User: The target is a DUF2087 domain-containing protein from Cohnella.

Target sequence: MNKFEERFPVTDRERSDLIQRFFPKGPDGPLSHIPKKEKRKLVVLRHLADTFEPGKRYTEKEVNEALKARFEDHATLRRNLIDYRFMDREPNGSHYWLRTTDAAERGEPERG

Starting nanobody, numbered sequentially: EVQLVESGGGLVQAGGSLRLSCVASGITKNAIHYAWYRQPPGNERDWVATIERGLTFYADSVKGRFTVSRDNAKNTLYLQMNSLEPEDTATYYCWDRKKGIWGQGTLVTVSS

This is the structural model for those sequences.
């Protein structure tokens, strides 16, 4: 759970209801629209991020192909995944990967 | 080699019930994300139900009538179909998201 998600705790029931609402053709099918409310957007983005493998590096093309199957404006999804800290990328955009935790981003584990 | 084998299809009167099974053969199928799809005659494959990490999701057309479940000890996915209607007539497929593989399908025909 990242820092944005910590501000909006979600029960399993709420998550399930939102996924069914925004993916009406199934959890692996198309997204109907990007939610405006931040709580709902975070649930949708987490669900989309979970389809990527931890520890795997993707090219931008591979990310685009995965997201095109979910939503026509895949570039907005890709930008949101970065901005809301579900994924990270090299500064030049050559490769993308799932973020693990905010602690890993801060260069920890050096604390005592 | 991993294979999915559906069974339990057949002819049933409207209002009846059937239980479909999908057995995963091959080495360990504790993953994770299985779905049922169906293809009505002359139509495209439509999503029916998904089980993912203990959460269940259903297409609106089957909510309250169908139940997806899993027996991990038998590597078997089930679809309990109650209150069947002629519109449920289709070839039913199970799908493993992680492997990207489909079963061969089992035909369900709901008469009258």
């Amino acid at each position: 759970m990242n820092k944005f998600e910590e501000r909006f705790p979600v029960t399993d029931r709420e998550r399930s209801d939102l996924i069914q609402r925004f993916f009406p053709k199934g959890p692996d099918g198309p997204l109907s629209h990007i939610p405006k409310k931040e709580k709902r957007k975070l649930v949708v983005l987490r669900h989309l991020a979970d389809t990527f493998e931890p520890g795997k590096r993707y090219t931008e093309k591979e990310v685009n192909e995965a997201l095109k199957a979910r939503f026509e404006d895949h570039a907005t999804l890709r930008r949101n995944l970065i901005d809301y800290r579900f994924m990270d990328r090299e500064p030049n955009g050559s490769h993308y990967w799932l973020r693990t935790t905010d602690a890993a981003e801060r260069g920890e584990p050096e604390r005592g | 080699e991993v294979q999915l084998v559906e069974s339990g299809g057949g002819l049933v009167q409207a209002g009846g019930s059937l239980r479909l099974s999908c057995v995963a053969s091959g080495i360990t199928k504790n993953a994770i994300h299985y779905a049922w799809y169906r293809q009505p005659p002359g139509n495209e494959r439509d999503w029916v139900a998904t089980i993912e990490r203990g959460l269940t999701f259903y297409a609106d057309s089957v909510k309250g009538r169908f139940t997806v479940s899993r027996d991990n000890a038998k590597n078997t996915l089930y679809l309990q179909m109650n209150s069947l209607e002629p519109e449920d007539t289709a070839t039913y497929y199970c799908w493993d998201r992680k492997k990207g593989i489909w079963g061969q399908g089992t035909l369900v025909t709901v008469s009258s």

Every structure and binding effect here is computed, so each is presumably a reasonable guess rather than a measurement.

What do the nanobody substitutions F57Y in CDR2 and R97L in CDR3 do?

Model: Computed binding goes down, so the starting design remains the incumbent. Y57 covers the same target residues as the phenylalanine: S16, I19, Q20 and P27. L97 still touches target D28 but cannot form arginine's salt bridge, a plausible cost despite a new hydrogen bond from the binder's T56 backbone to target S16.

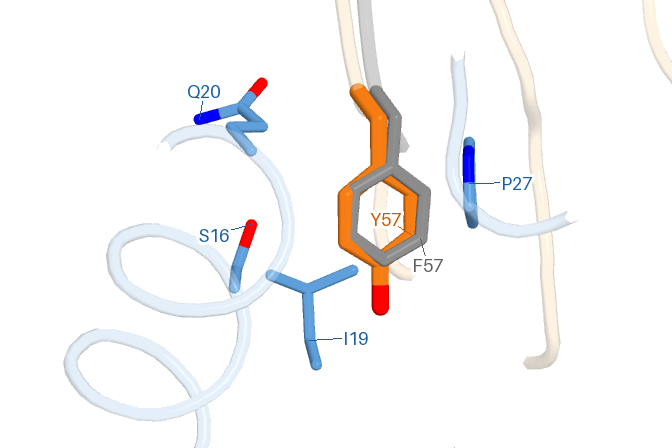
F57Y beside target S16, I19, Q20 and P27, with the old side chain gray, the new one orange and the target blue. Here and below, any dashes link polar atoms that lie close in one sampled model; a bond that most other predictions lack is treated as absent in the text.

User: What about E52D, F57W and Y58N in CDR2, with R97L?

Model: This mutant is predicted to be harmless, but does not displace the incumbent. W57 keeps the packing and adds hydrogen bonds to target S16, perhaps offsetting the loss of the salt bridge and of binder W95's contact with target D28. N58 preserves a backbone hydrogen bond to target Q20, while D52 gives up only marginal contacts.

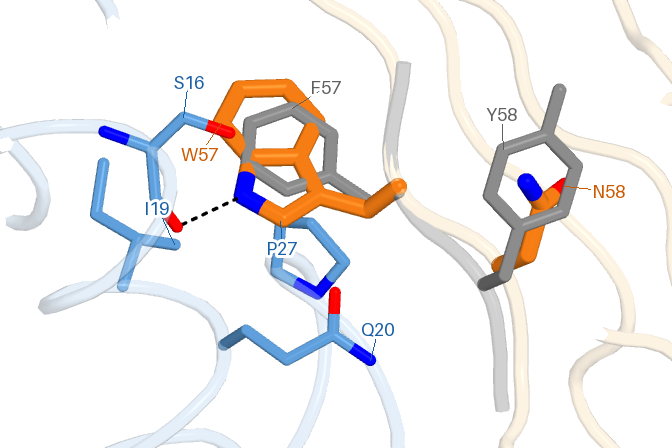
F57W and Y58N with target S16, I19, Q20 and P27.

User: And L55N, F57N, Y58R and R97L?

Model: Predicted binding is much weaker, with no reliable placement on the target. L55, in CDR2, only grazed target D12, but a small, polar N57 may poorly replace a ring resting on target I19 and P27.

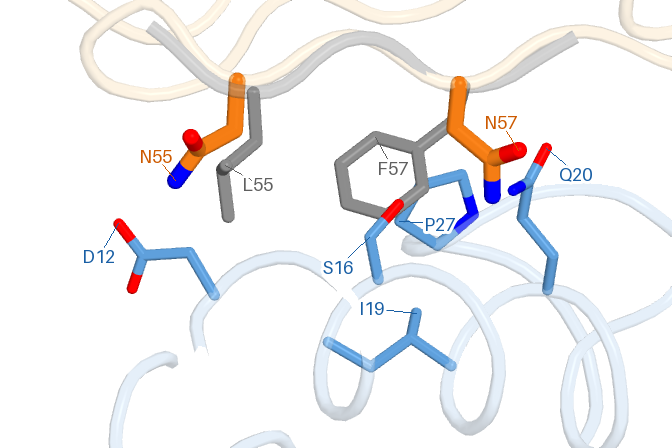
F57N and L55N overlaid on the incumbent's pose, near target D12, S16, I19 and P27.

User: How does L55M, F57L, Y58A and R97F fare?

Model: The modelled interface deteriorates sharply, leaving the binding mode uncertain. Positions 55 and 57 stay hydrophobic, so that property alone apparently cannot preserve the interface, although F97 also removes the charge facing target D28.

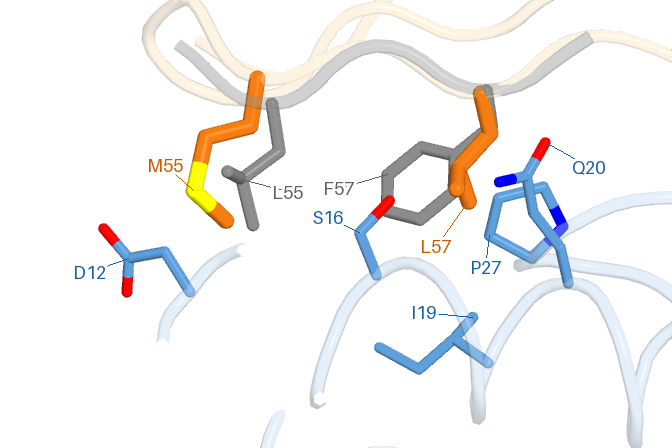
F57L and L55M on the incumbent's pose, near target D12, S16, I19 and P27.

User: Suppose we combine T50A, L55I, F57I and R97E.

Model: That is expected to be a far weaker binder, with no dependable pose. T50 in CDR2 and F57 both lay against target P27, and both shrink. E97 would also bring a negative charge toward target D28, which could repel it.

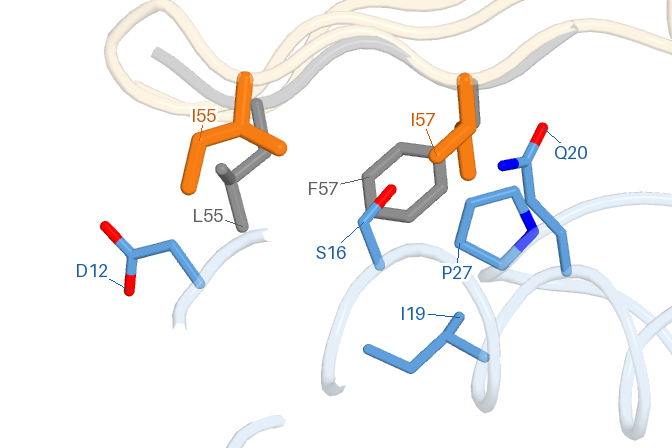
F57I and L55I superimposed on the incumbent's pose, by target D12, S16, I19 and P27.

User: What happens with L55Q and F57P?

Model: Computed binding drops steeply, and no clear pose emerges even with R97 intact. Proline removes the aromatic surface and restricts the backbone, so it may distort CDR2, though Q55 could contribute too.

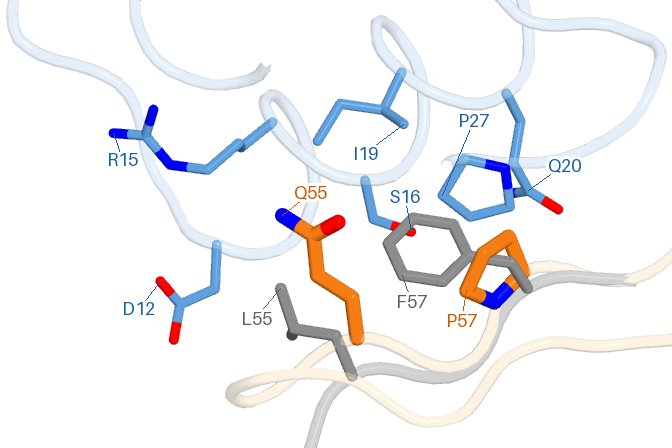
F57P and L55Q on the incumbent's pose, near target D12, R15, S16, I19 and P27.

User: And F57S with R97K?

Model: The pair is predicted to be very harmful, and the nanobody's position becomes uncertain. Lysine keeps the positive charge that suits target D28, so suspicion falls more on serine, which offers little surface to target I19 and P27.

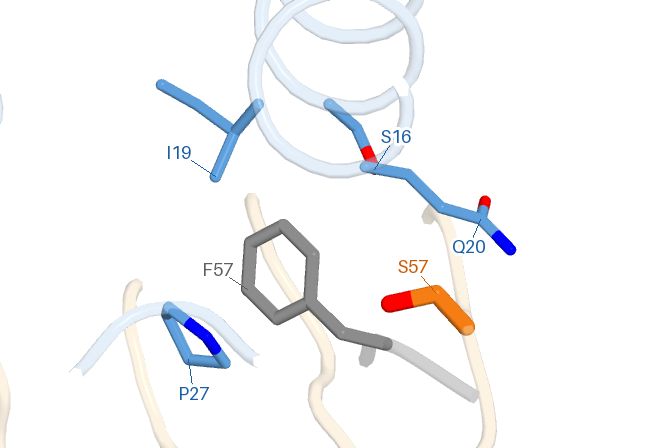
F57S beside target S16, I19, Q20 and P27.

User: What about L55V, F57T and Y58R, plus W95F in CDR3?

Model: Predicted binding is far weaker, again without a trustworthy pose. T57 is smaller and more polar than phenylalanine, and F95 shrinks the ring lying against target D28. Either might matter, but the four substitutions cannot be separated.

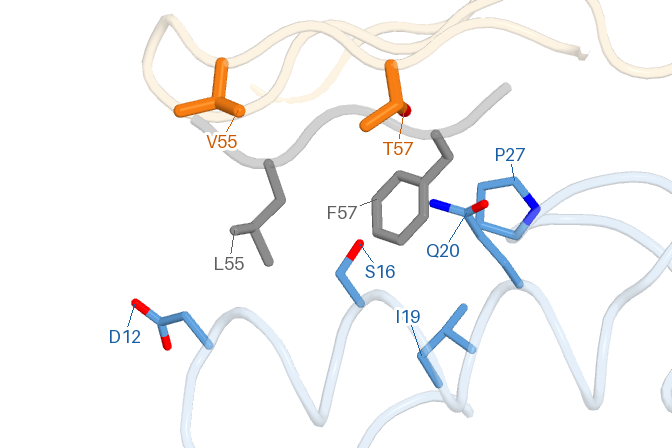
F57T and L55V near target D12, S16, I19, Q20 and P27.

User: What does H33N in CDR1 do together with F57V?

Model: The modelled interface improves, and this mutant becomes the incumbent. Position 33 has no stable target contact before or after. V57 keeps target S16, Q20 and P27 but loses I19. The nanobody shifts, bringing its L55 onto target S16 and I19 and its framework W47 onto target P24. L55 may be compensating for the smaller valine, though neither substitution can be credited alone.

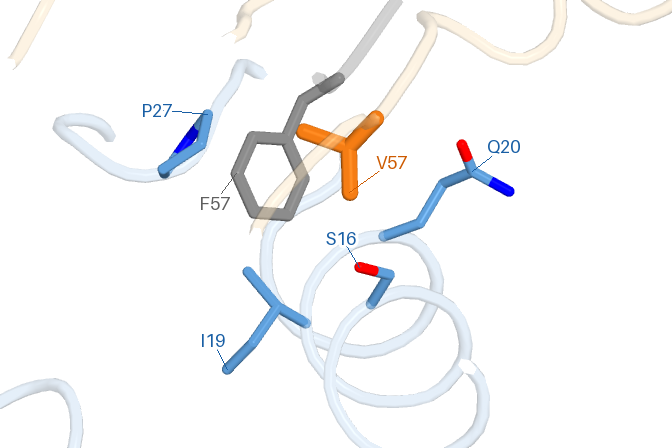
F57V with target S16, I19, Q20 and P27.

User: On that background, what about G54S, L55T, Y58I and R97H?

Model: Computed binding falls a long way, and no convincing pose remains. T55 shortens the leucine now covering target S16, I19 and P27, while mostly neutral histidine is unlikely to keep the salt bridge to target D28. S54 could also disturb glycine's backbone hydrogen bond to target R15.

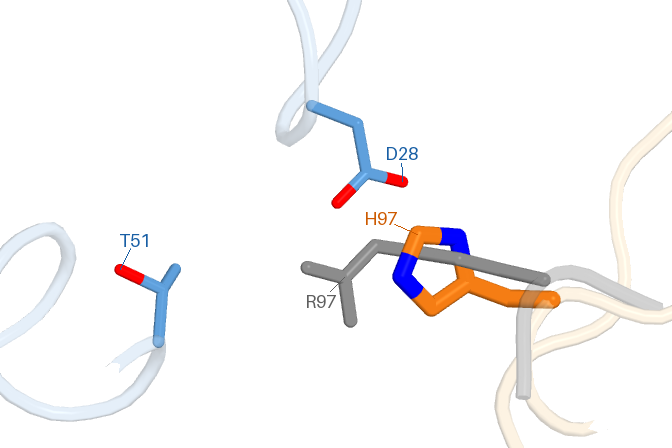
R97H overlaid on the incumbent's pose, beside target D28 and T51.

User: And K29F in CDR1, with G54N, V57F and K99R?

Model: This is expected to be a stronger binder and takes over as incumbent. The restored F57 regains target I19 from L55, which moves toward target D12 and R15 as the pose shifts. Binder E52 now packs against and hydrogen-bonds to target H47, albeit near the like-charged D50. N54 trades the bond to target R15 for a glancing contact with D12, R99 in CDR3 brushes target E53, and F29 makes no lasting contact. The gain may come from the new pose as a whole.

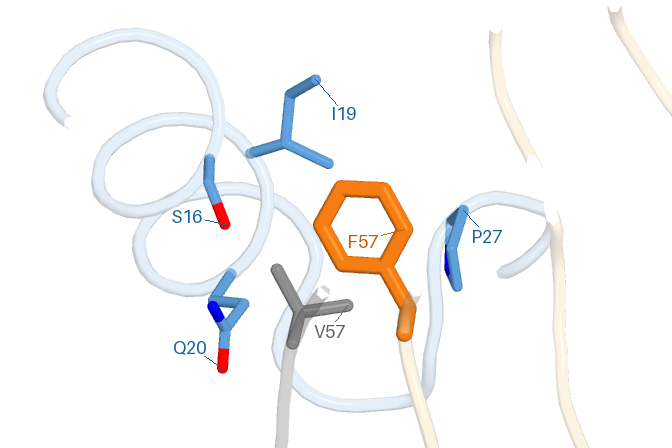
V57F against target S16, I19, Q20 and P27.

User: How about N30L in CDR1 and F57H?

Model: The modelled interface deteriorates badly, with no well-defined pose. N30 had no persistent target contact, which points tentatively to H57. Its ring is smaller and more polar than phenylalanine's, and may suit target I19 and P27 less well.

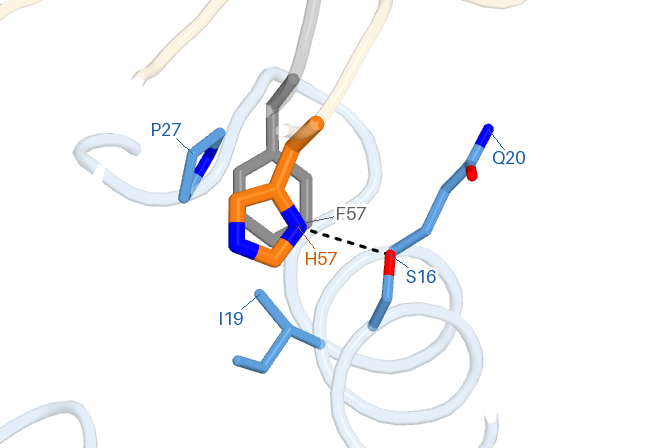
F57H beside target S16, I19, Q20 and P27.

User: What do N33K and N54F do?

Model: They are predicted to be very harmful. In the incumbent, N33 hydrogen-bonds to the backbone of target D50. K33 instead forms a salt bridge with target D28, while F54 finds no regular partner. The pose shifts and binder E52 loses target H47, so the new salt bridge seems to come at the expense of a better arrangement.

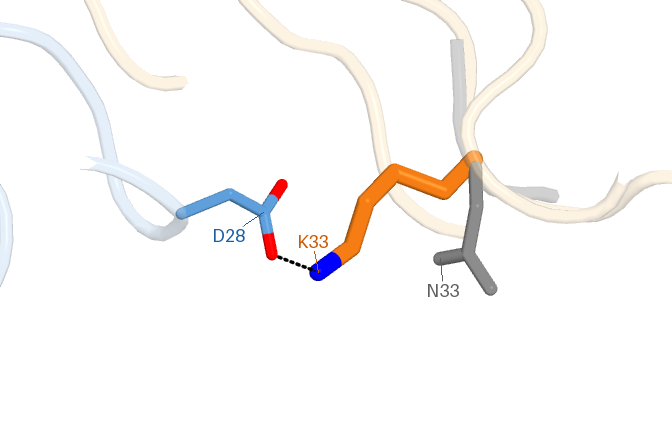
N33K and target D28, with the incumbent laid onto the mutant's pose.

User: What about E52D, R53G, N54S and R97H?

Model: Predicted binding is much weaker, and the nanobody moves. The shorter D52 loses target H47, G53 loses arginine's salt bridge to target D50, and H97 swaps the salt bridge to target D28 for a hydrogen bond. S54 still grazes target D12. E52D was tolerated earlier, but the glutamate then had little contact to lose.

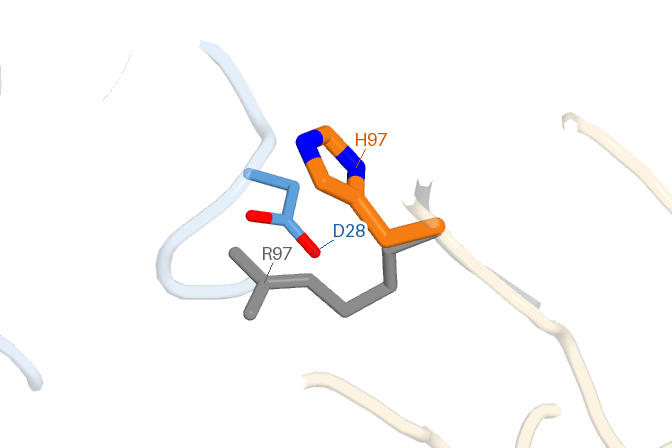
R97H and target D28, with the incumbent laid onto the mutant's pose.

User: And R53Y with L55R, both in CDR2?

Model: Computed binding goes down sharply, and the pose becomes unreliable. Tyrosine ends R53's unfavorable proximity to target R46 but sacrifices its salt bridge to target D50. R55 would put a positive charge where leucine packed against target D12, R15 and S16, possibly repelling R15.

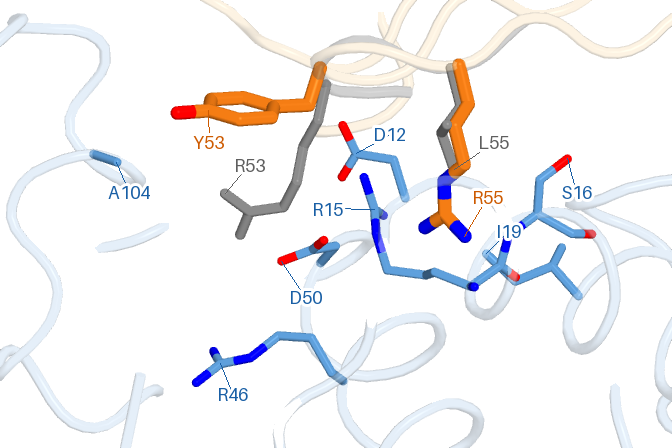
L55R and R53Y on the incumbent's pose, near target D12, R15, S16, R46 and D50.

User: How do L55V and R97Q fare?

Model: This mutant is expected to be a much weaker binder. V55 only skims target S16, where leucine also reached D12 and R15. Q97 touches target D28 without a salt bridge, and binder E52 stops packing against target H47. Both reach and charge probably matter.

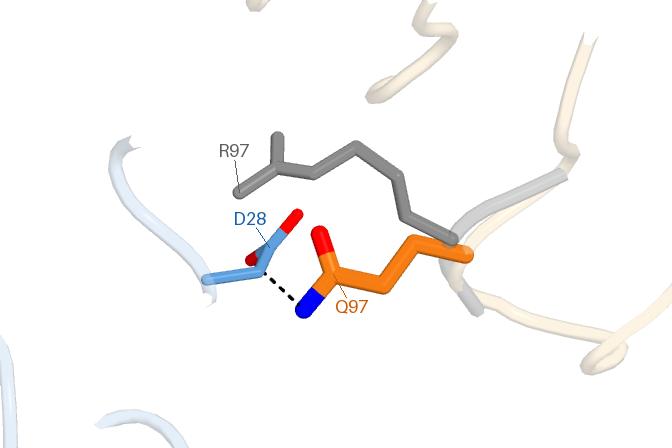
R97Q and target D28, with the incumbent laid onto the mutant's pose.

User: What about L55E with R97T?

Model: The modelled interface deteriorates severely, and no credible pose is found. E55 might pair with target R15, but would also sit near the acidic D12 and replace hydrophobic packing. T97 cannot form the salt bridge to target D28.

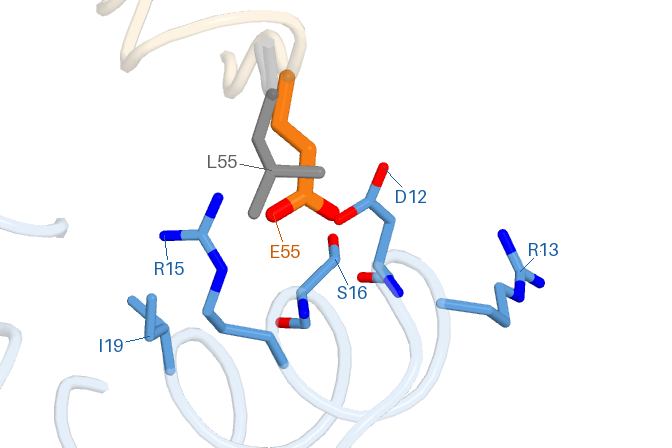
L55E on the incumbent's pose, near target D12, R13, R15, S16 and I19.

User: What do K98I and G100H in CDR3 do?

Model: They are predicted to be helpful, and are carried forward as the new incumbent. K98 hydrogen-bonded to the backbone of target D50 and F52, whereas I98 packs against target T51 and E53. Branched hydrophobic packing may suit this spot better than a flexible lysine. Position 100 still has no firm target contact, though an indirect effect is possible.

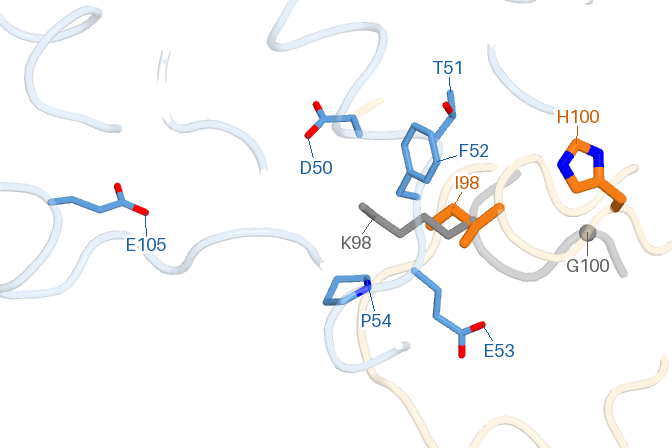
K98I and G100H near target D50, T51, F52 and E53.

User: And L55F with F57D?

Model: Predicted binding is far weaker, with no settled pose, so the incumbent stands. D57 would put a charge against target I19 and P27, and a ring at 55 may not fit leucine's place beside target D12, R15 and S16.

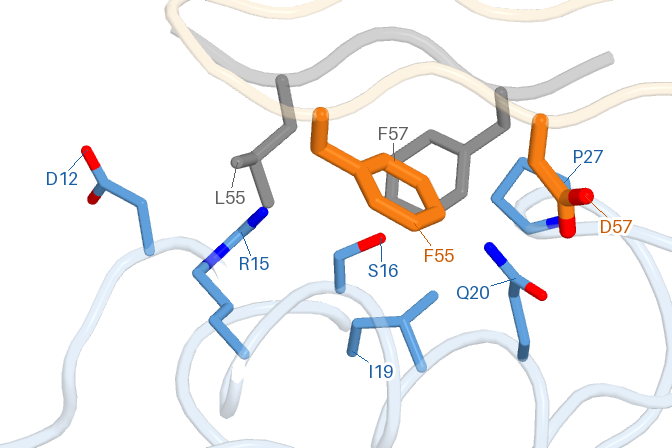
L55F and F57D near target D12, R15, S16, I19, Q20 and P27.

User: Which design is best overall, and what does this target want?

Model: The best carries K29F, H33N, G54N, K98I, K99R and G100H. It has a confidently modelled interface and much stronger predicted binding than the start.

Its sequence is: EVQLVESGGGLVQAGGSLRLSCVASGITFNAINYAWYRQPPGNERDWVATIERNLTFYADSVKGRFTVSRDNAKNTLYLQMNSLEPEDTATYYCWDRIRHIWGQGTLVTVSS

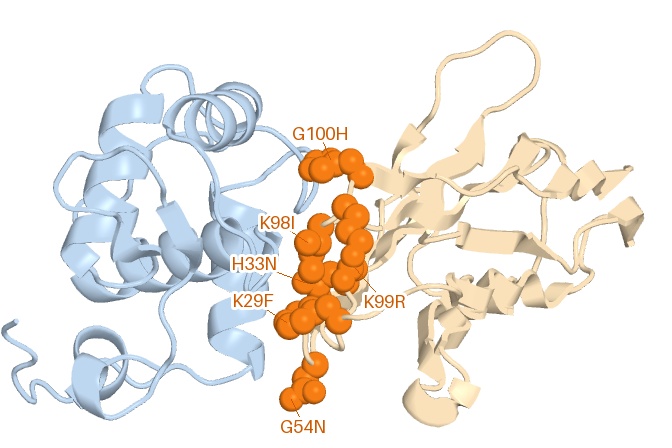
The final complex, with the target pale blue, the binder pale orange and side chains that differ from the start as orange spheres.

The predictions favor hydrophobic packing from CDR2, with F57 on target S16, I19, Q20 and P27, and L55 on target D12, R15 and S16. Tryptophan and valine are each tolerated at 57 in one combination. Binder W47 and T50 add packing around target P27.

They also favor positive side chains facing the target's acids: R97 at D28, supported by W95, R53 at D50 and R99 at E53. Binder E52 reaches target H47, the small polar N33 bonds to the backbone of target D50, and I98 packs on target T51 and E53.

The predictions argue against small polar or charged residues at 57, replacing L55, removing the charge at 53 or 97, and pairing lysine at 33 with phenylalanine at 54. Since every mutant combines substitutions, each preference remains an inference.